Researcher: The target is the phage tail assembly protein from Cronobacter, and the binder is a nanobody.

Target sequence: MTQTNENTVTLVNPVKRGEQEISTITVIKPNAGTLRGVGLAALATCEVDALIKVLPRMTYPNLTEQEVIALELPDLMALAGKVVGFLSPTSEA

Starting nanobody, with both chains numbered sequentially: QVQLVESGGGLVQAGGSLRLSCAASGITGRIYAMGWYRQAPGKERELVAGIEWEDGTTYYADSVKGRFTISRDNAKNTVYLQMNSLKPEDTAVYYCAAFILRRSLRVYWGQGTQVTVSS

Backbone model:
């Protein structure tokens, strides 16, 4: 059973932190604490405001809110898909 | 209300081809991007291919590069996925998504279409 790459997004536009460059993000399955303060309907439709709040809690390395705000569209699309996938019952059935 | 209707899924033998279509209707706002995602049982939903609506820039998952081609018809608000050289691991429900700006950027999802690739 291999699961290492299924939760991982390779960013088209890496996030820079000084000399460090983050190009690979692992998305972590959320729990109730991860979702605290975020509307489930807003998250299910992946409204940008909801993603800005949950992605810092669901990513490794943890993205900051400012880094999420700065994501280019292809990277936002990839991360949004992972978030919605964790909310789907098909992954836990 | 925004509706996305996928078509083109089905059963195909390995090595075969399918073409998926997704038509968006009821749009109030601007389409920024559309894309195809897939989710197999017990797997996370993954972006397969995306296209930026205005300039046509495309992106592909590494697992499908060279085999799948995304395209769009701006006049019909329709996105397509040509899937060639299909493999059993491509078996999944394929979802169309549209990133649409009205007051905020929102994602709308289709109902999904099953693609099954038999060996």
């Amino acid at each position: 059973m291999t699961q290492t790459n299924e939760n991982t997004v390779t960013l088209v536009n890496p996030v820079k932190r000084g000399e460090q460059e983050i190009s690979t993000i692992t998305v972590i399955k959320p729990n109730a604490g991860t979702l605290r303060g975020v509307g489930l309907a807003a998250l299910a439709t992946c409204e940008v405001d909801a993603l800005i709040k949950v992605l810092p809690r669901m990513t490794y390395p943890n993205l900051t809110e400012q880094e999420v705000i700065a994501l280019e569209l292809p990277d936002l699309m990839a991360l949004a898909g992972k978030v919605v996938g964790f909310l789907s019952p098909t992954s836990e059935a | 209300q925004v509706q996305l209707v996928e078509s083109g899924g089905g059963l195909v033998q390995a090595g075969g081809s399918l073409r998926l279509s997704c038509a968006a209707s009821g749009i109030t706002g601007r389409i920024y991007a559309m894309g195809w995602y897939r989710q197999a049982p017990g797997k996370e939903r993954e972006l397969v291919a995306g296209i930026e609506w205005e300039d046509g820039t495309t992106y592909y998952a590494d697992s499908v590069k060279g085999r799948f081609t995304i395209s769009r018809d701006n006049a019909k608000n329709t996105v397509y996925l040509q899937m060639n050289s299909l493999k059993p691991e491509d078996t999944a429900v394929y979802y169309c998504a549209a990133f649409i700006l009205r007051r905020s950027l929102r994602v709308y999802w289709g109902q999904g279409t099953q693609v099954t690739v038999s060996s």

Structures and binding effects alike are computed from models, and no experiment has yet tested them.

The first step makes three substitutions, Thr57→Ser/Phe99→Tyr/Ser104→Lys. Residue 57 is in CDR2, the other two in CDR3. What happens?

Modeller: Predicted affinity stays about the same, so the starting design remains the template. Tyr99 still packs against the target's Met77, as Phe99 does. Lys104 gains a salt bridge with the target's Glu47, where Ser104 has no steady contact, and residue 57 touches nothing steadily before or after. Opposite charges suit each other at 104, but the new salt bridge brings no visible gain in this combination.

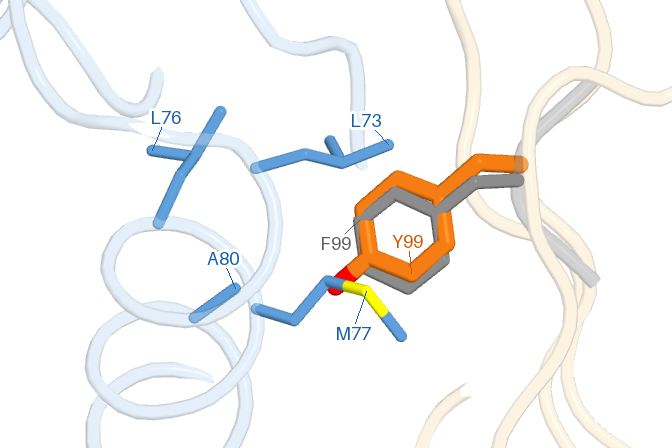
Close-up of Phe99→Tyr near the target's Leu73, Leu76, Met77 and Ala80, with the old side chain gray, the new one orange and the target's residues blue. The close-ups each come from a single predicted structure, whose polar contacts are dashed; a bond that most other predictions lack is treated as absent in the text.

Researcher: Phe99→Tyr returns in the next step, now paired with Val107→Leu, also in CDR3. How does Phe99→Tyr/Val107→Leu fare?

Modeller: The pair is computed to be favorable, and both substitutions enter the template. The side chain of Tyr99 now hydrogen-bonds to the backbone of the target's Cys46 and packs on Cys46, Val48 and Met77, where Phe99 reaches only Met77. Leu107 keeps its predecessor's contacts: a backbone-to-backbone hydrogen bond with Thr45 and packing on Cys46. A plausible reason is that tyrosine combines a greasy ring with a polar hydroxyl, though the pair is not separated here.

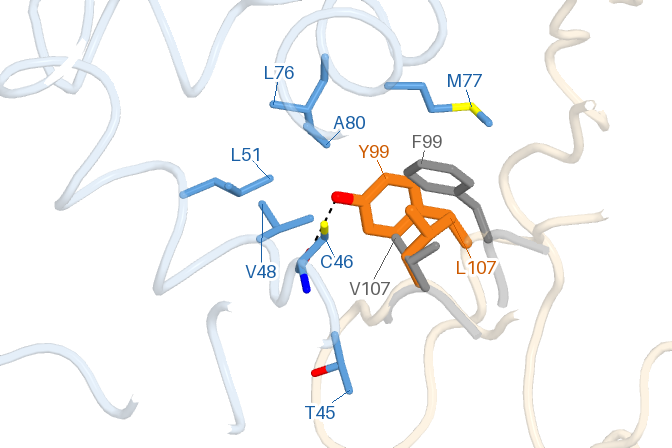
Close-up of Phe99→Tyr and Val107→Leu near the target's Thr45, Cys46, Val48, Leu51, Leu76, Met77 and Ala80.

Researcher: From that template, consider Gly35→Gln/Leu107→Tyr. Gly35 is in CDR1, just within reach of the target's Met77.

Modeller: This pair is expected to hurt badly, and the template stands. Before the change, Leu107 holds Thr45 through its backbone and packs on Cys46. The variant's own placement is too uncertain to say which contacts survive. Both new side chains are larger than the ones they replace, so crowding is a reasonable guess, but the blame can't be divided between them.

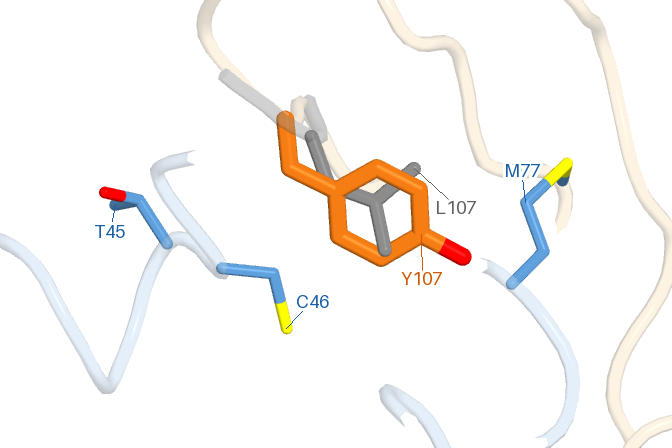
Close-up of Leu107→Tyr near the target's Thr45, Cys46 and Met77, with the variant laid onto the earlier design's pose.

Researcher: Suppose residue 107 takes a ring without the hydroxyl, alongside a small change next to Glu47 of the target: Ser104→Thr/Leu107→Phe.

Modeller: Predicted affinity decreases, so neither substitution is kept. Ser104 makes only slight contact with Glu47, so little is at stake there, while Leu107 sits against Cys46. The new contacts can't be read reliably. Phenylalanine is bulkier than leucine and may fit less well at 107, although Thr104 changes at the same time.

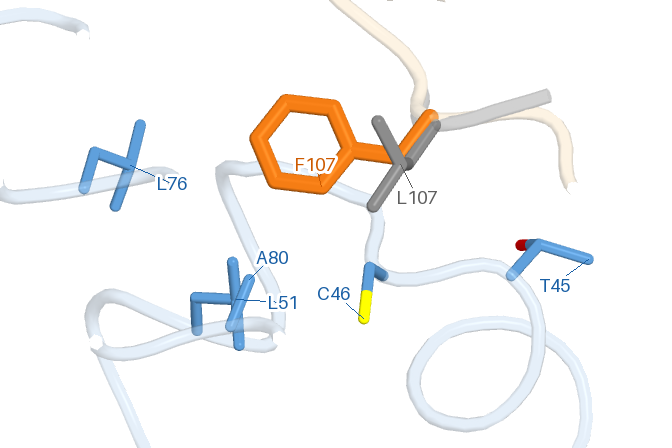
Close-up of Leu107→Phe near the target's Thr45, Cys46, Leu51, Leu76 and Ala80.

Researcher: The next step is Gly35→Phe/Glu52→Arg. Glu52, in CDR2, packs on the target's Pro74 but lies close to Glu72, which carries the same charge. Does arginine change that?

Modeller: The combination is computed to be strongly unfavorable, and the template is unchanged. Swapping a negative side chain for a positive one beside Glu72 looks sensible on charge alone, yet it doesn't rescue this pair. Phe35 puts a large ring where glycine has no side chain, near Met77, and that may be too much bulk. With no dependable pose for the variant, the two effects stay entangled.

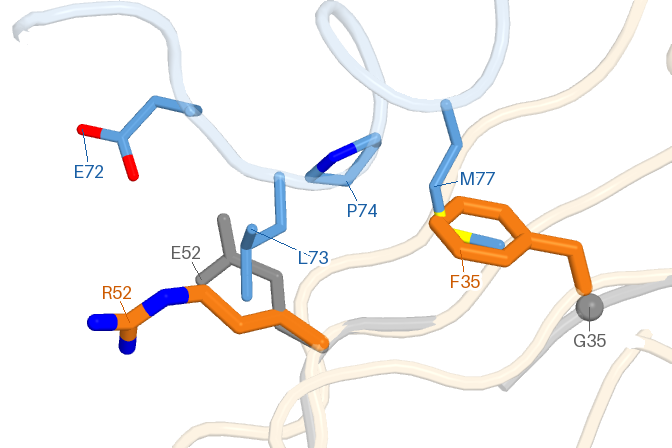
Close-up of Gly35→Phe and Glu52→Arg near the target's Glu72, Leu73, Pro74 and Met77, with the variant laid onto the earlier design's pose.

Researcher: Now a single substitution, Tyr99→Leu. It removes the hydroxyl that reaches the backbone of Cys46. What does that cost?

Modeller: Almost nothing: predicted affinity is about level, and the template keeps Tyr99. Leu99 gives up the hydrogen bond and the packing on Cys46, Val48 and Met77, and packs on the target's Leu73 instead. Around it, Leu107 shifts its backbone hydrogen bond from Thr45 to Cys46, Trp109 packs on Cys46, and Glu44 packs on Lys82. Leucine is greasy enough to suit Leu73, which may offset what is lost.

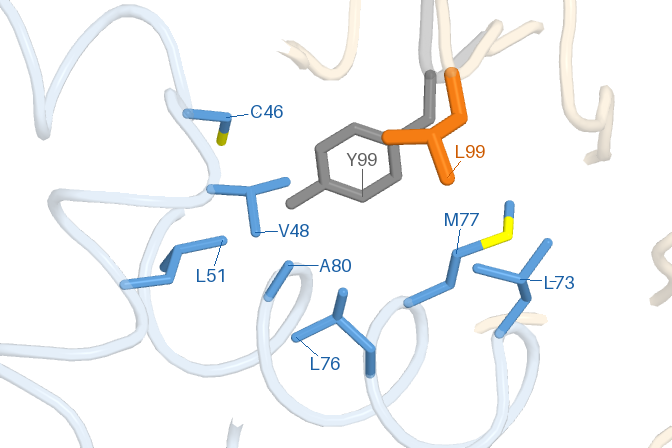
Close-up of Tyr99→Leu near the target's Cys46, Val48, Leu51, Leu73, Leu76, Met77 and Ala80.

Researcher: Two CDR3 leucines change together in the next step: Leu105→Glu/Leu107→Ile. In the template, Leu105 packs on the target's Val48 and shares a backbone-to-backbone hydrogen bond with it.

Modeller: The pair is expected to reduce affinity, and both leucines stay. The variant's contacts aren't resolved well enough to compare. The likelier problem is Glu105, since a charged side chain is a poor partner for greasy Val48, whereas isoleucine is close to leucine in size and character. That remains an inference, because neither change is tested alone.

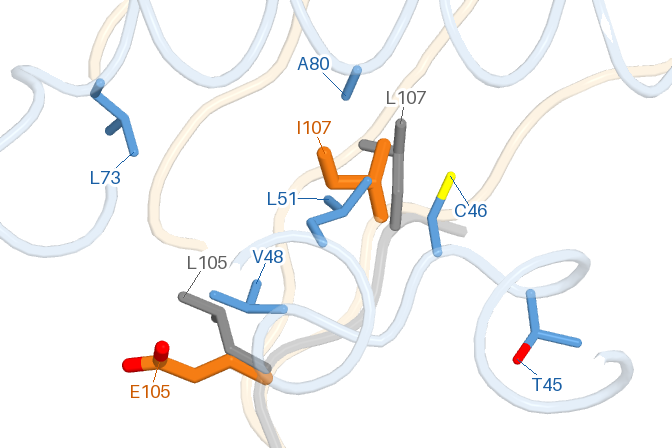
Close-up of Leu105→Glu and Leu107→Ile near the target's Thr45, Cys46, Val48, Leu51, Leu73 and Ala80.

Researcher: Between them sits Arg106, which packs on the target's Glu47. What does Arg106→Tyr do on its own?

Modeller: It is computed to be unfavorable, so Arg106 remains in the template. Tyrosine can offer a ring, but not the positive charge that arginine holds beside negative Glu47. Losing that charge is the simplest explanation, though the new side chain's position is uncertain.

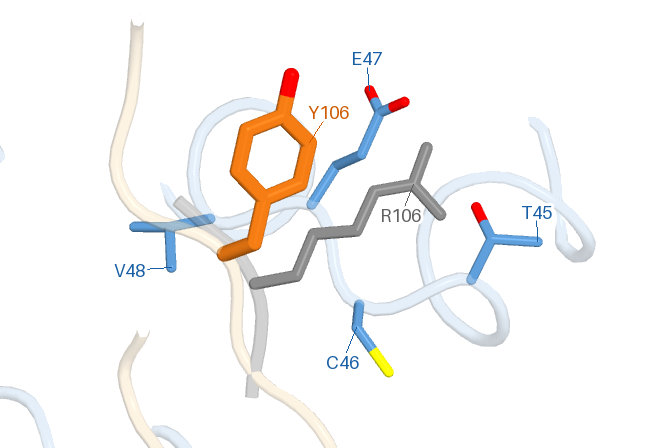
Close-up of Arg106→Tyr near the target's Thr45, Cys46, Glu47 and Val48.

Researcher: Back to residue 99, with Tyr99→His alone. Histidine is still a ring and can still hydrogen-bond.

Modeller: Even so, predicted affinity decreases sharply, and Tyr99 stays. The old contacts are the hydrogen bond to the backbone of Cys46 and packing on Cys46, Val48 and Met77; the new ones can't be assigned with any assurance. Losing the hydrogen bond can't be the whole story, because leucine lacks it and comes out level. Histidine's greater polarity among greasy neighbors is a better candidate.

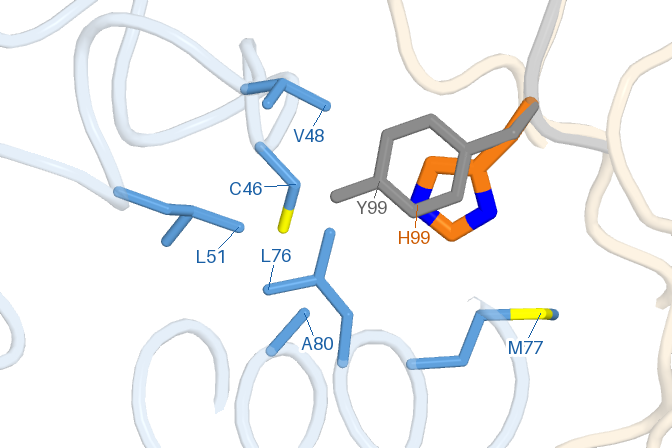
Close-up of Tyr99→His near the target's Cys46, Val48, Leu51, Leu76, Met77 and Ala80, with the variant laid onto the earlier design's pose.

Researcher: Next is Tyr32→Trp/Arg106→Ser. Tyr32 belongs to CDR1 and packs on the target's Leu73.

Modeller: This step is expected to hurt a great deal, and neither substitution is adopted. Serine is short and uncharged, so it can't replace arginine's charge beside Glu47, which agrees with the loss seen for tyrosine there. Whether Trp32 adds to the damage is unknown, since the two arrive together and the variant has no trustworthy pose.

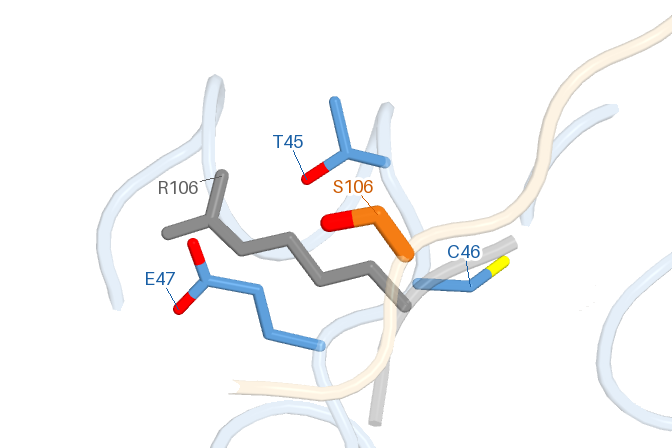
Close-up of Arg106→Ser near the target's Thr45, Cys46 and Glu47.

Researcher: Glu52 still faces Glu72. Glu52→Tyr, by itself, takes the like charge away. Does that bring relief?

Modeller: No, predicted affinity decreases, and Glu52 stays in the template. Removing a negative charge near Glu72 might be expected to help, and a ring could in principle pack on Pro74, as Glu52 does. The contacts don't explain this result, and the variant's placement is too unsure to supply a reason.

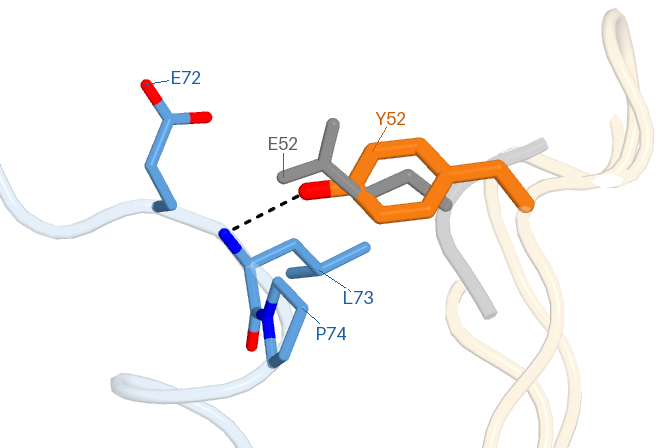
Close-up of Glu52→Tyr near the target's Glu72, Leu73 and Pro74.

Researcher: Consider Tyr59→Ser/Arg106→Lys. Tyr59, in CDR2, packs on the target's Val12 and Pro74, and lysine keeps the positive charge at 106.

Modeller: The pair is computed to be neutral, so the template is kept as it is. Ser59 retains Pro74 but loses Val12. Lys106 packs on both Thr45 and Glu47, while Trp109 no longer packs on Val84. Keeping a positive charge beside Glu47 fits the milder outcome at 106, and the large ring at 59 seems to matter little in this pairing.

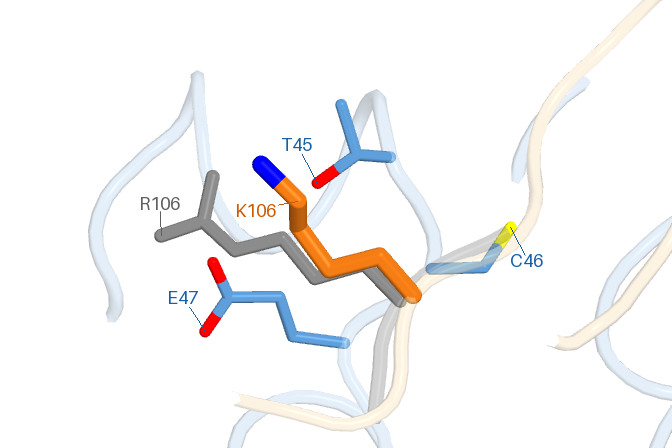
Close-up of Arg106→Lys near the target's Thr45, Cys46 and Glu47.

Researcher: The next step touches a CDR2 residue with no steady target contact: Thr58→Ile, alone.

Modeller: This substitution is expected to enhance affinity, and Ile58 joins the template. The direct evidence is thin, as Ile58 only grazes the target's Val12. Elsewhere, Glu44 comes to pack on Gly85, and Asp55 ends up near Glu72, a pairing of like charges that should not help. Isoleucine is greasier than threonine, which suits Val12, but so slight a contact hardly accounts for the gain.

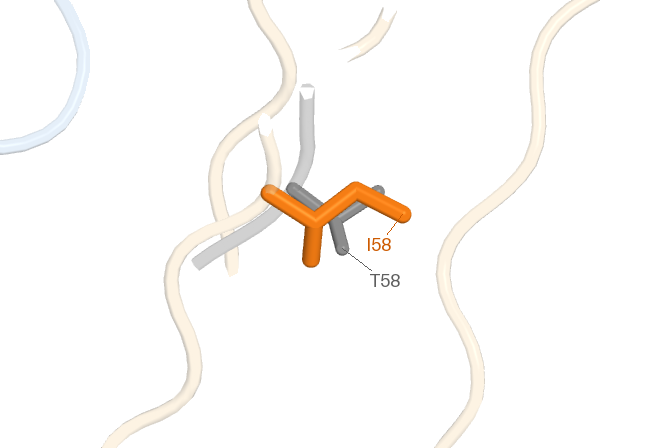
Close-up of Thr58→Ile, with no target residue close enough to be drawn.

Researcher: Three substitutions follow: Asp55→Thr in CDR2, with Ser104→Lys/Leu105→Phe in CDR3.

Modeller: Together they are computed to be favorable, and all three are carried forward. Thr55 removes the negative charge near Glu72 and makes no steady contact of its own. Lys104 packs on Glu47, which Ser104 hardly reaches. Phe105 keeps the backbone hydrogen bond and the packing on Val48, and adds Leu73; nearby, Thr57 now packs on Pro74. Better charge matching and a larger greasy surface both make sense, but the gain belongs to the set.

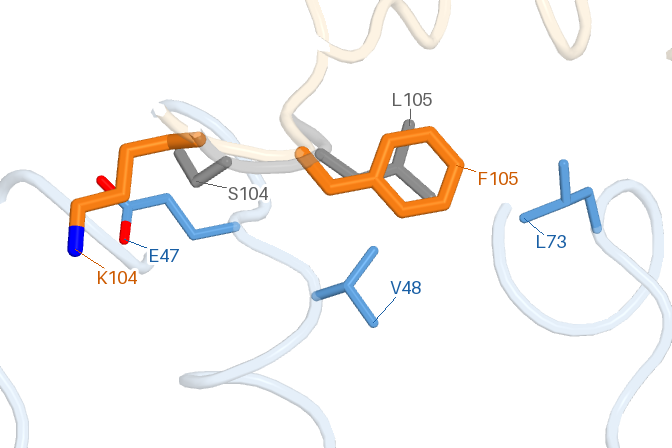
Close-up of Ser104→Lys and Leu105→Phe near the target's Glu47, Val48 and Leu73.

Researcher: With that template, what about Thr57→Val/Phe105→Gln/Leu107→Val?

Modeller: Predicted affinity falls steeply, and none of the three is kept. Val57 loses Pro74. Gln105 keeps its backbone hydrogen bond and packing with Val48 but drops Leu73. Val107 moves its backbone hydrogen bond from Thr45 to Cys46 and no longer packs there. Lys104 does form a salt bridge with Glu47, but that doesn't compensate. The lost greasy contact is a likely contributor, with no way to rank the three changes.

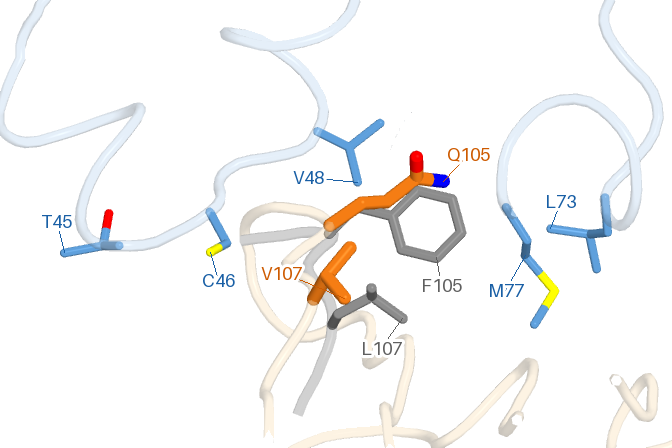
Close-up of Phe105→Gln and Leu107→Val near the target's Thr45, Cys46, Val48, Leu73 and Met77.

Researcher: Glu52 comes up again, this time as Glu52→Ile on its own, a greasy side chain next to Pro74.

Modeller: It is computed to be strongly unfavorable, and glutamate stays. As with tyrosine, the like charge near Glu72 disappears and the prediction still worsens. The known contacts, packing on Pro74 and closeness to Glu72, don't say why glutamate is preferred.

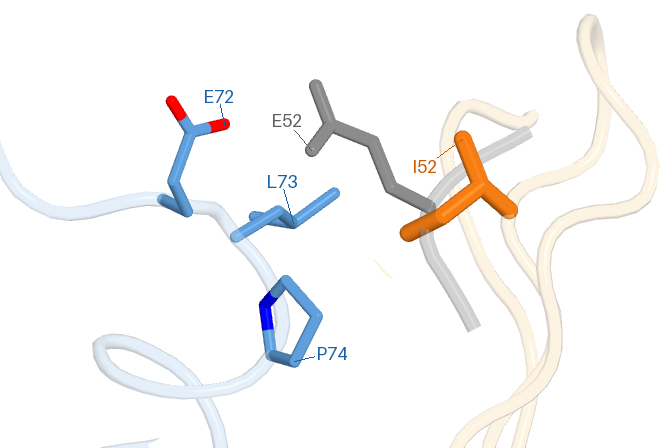
Close-up of Glu52→Ile near the target's Glu72, Leu73 and Pro74.

Researcher: The next step stays in CDR2, with Thr57→Ser/Tyr59→Asn. In the current template, Tyr59 packs on the target's Val9, Val12, Pro74 and Ala78.

Modeller: The pair is expected to help, and both substitutions enter the template. Asn59 gives up Val9 and Ala78 but keeps Val12 and Pro74. Its side chain gains a hydrogen bond to the backbone of Thr10 and another to Asp75. Ser57 has only faint contact with Asn13 and Pro74. A small polar side chain probably suits this polar spot, though Ser57 comes with it.

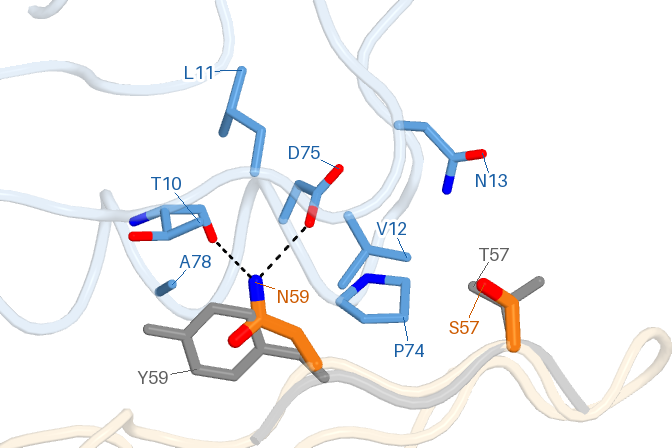
Close-up of Thr57→Ser and Tyr59→Asn near the target's Thr10, Leu11, Val12, Asn13, Pro74, Asp75 and Ala78.

Researcher: Asparagine can also be tried in CDR3, with an acid beside it: Tyr99→Asn/Leu107→Asp.

Modeller: There the pair is expected to reduce affinity severely, and the template keeps Tyr99 and Leu107. Those two residues pack on Cys46, and Tyr99 also covers Val48 and Met77. Putting a polar and a charged side chain against that greasy patch is a likely cause, but the two aren't separated and the new pose is unreliable.

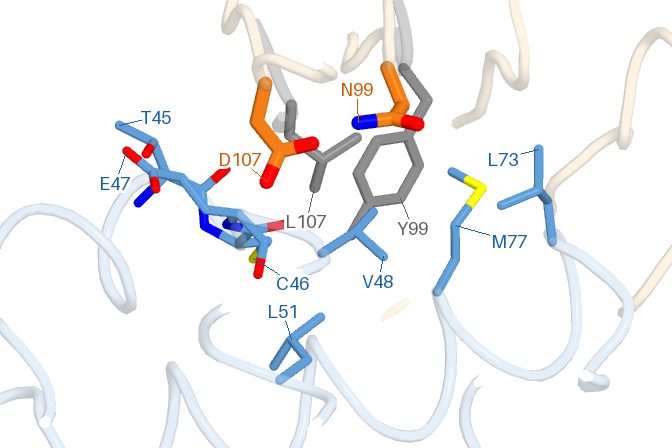
Close-up of Tyr99→Asn and Leu107→Asp near the target's Thr45, Cys46, Glu47, Val48, Leu51, Leu73 and Met77, with the variant laid onto the earlier design's pose.

Researcher: Then Asn59→Pro/Phe105→Trp, which alters two residues brought in earlier.

Modeller: Predicted affinity drops heavily, and both earlier residues are retained. Proline's side chain can't form the hydrogen bonds that Asn59 makes to Thr10 and Asp75. Tryptophan is larger than phenylalanine and may not fit against Val48 and Leu73, but its share of the loss is unknown.

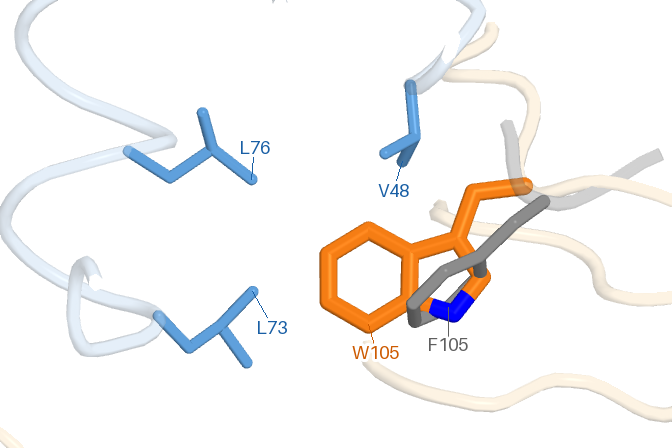
Close-up of Phe105→Trp near the target's Val48, Leu73 and Leu76.

Researcher: Which design comes out best overall?

Modeller: The template left standing, which carries Thr57→Ser, Thr58→Ile, Tyr59→Asn, Asp55→Thr, Phe99→Tyr, Ser104→Lys, Leu105→Phe and Val107→Leu. Its predicted affinity is far better than the starting design's, and its modeled interface is well defined.

Best design: QVQLVESGGGLVQAGGSLRLSCAASGITGRIYAMGWYRQAPGKERELVAGIEWETGSINYADSVKGRFTISRDNAKNTVYLQMNSLKPEDTAVYYCAAYILRRKFRLYWGQGTQVTVSS

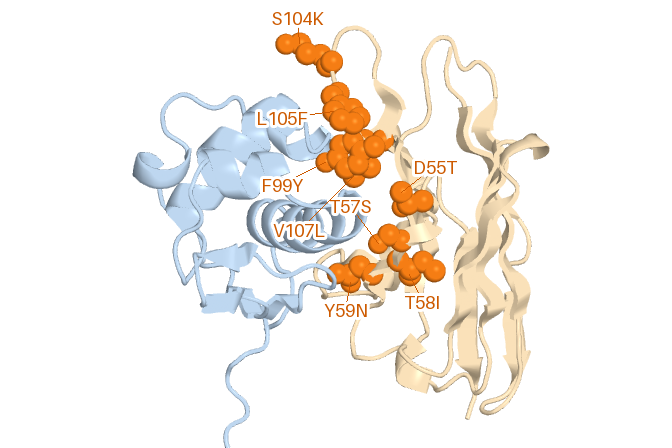
The whole complex of the best design, with the target pale blue, the binder pale orange and the side chains that differ from the start shown as orange spheres.

Researcher: What, then, does this target want from a binder?

Modeller: The predictions favor a CDR3 that lays greasy side chains over Cys46, Val48, Leu73 and Met77 while its backbone pairs with Thr45 and Val48. At 99, tyrosine works well and leucine is about equal; histidine is poor, and asparagine fails in a pair. At 105, phenylalanine arrives with a gain, while glutamate, glutamine and tryptophan all appear in losing combinations. At 107, leucine is the safest choice, since tyrosine, phenylalanine, isoleucine, valine and aspartate each lose in company.

Beside Glu47, the predictions favor positive charge. Arginine at 106 holds up, lysine seems tolerated, and tyrosine is worse. Lysine at 104 is neutral in one combination and part of a gain in another.

In CDR2, asparagine at 59 offers hydrogen bonds to Thr10 and Asp75, and isoleucine at 58 helps for reasons the contacts leave open. Removing the acid at 55, near Glu72, accompanies a gain, yet Glu52 should stay: tyrosine and isoleucine both lose there on their own, and arginine loses in a pair. Glycine at 35 also looks worth keeping, as both larger replacements sit in badly losing pairs.

What to avoid, then, is polar or acidic side chains against the greasy patch, loss of positive charge at 106, and the assumption that every like-charge contact needs repair.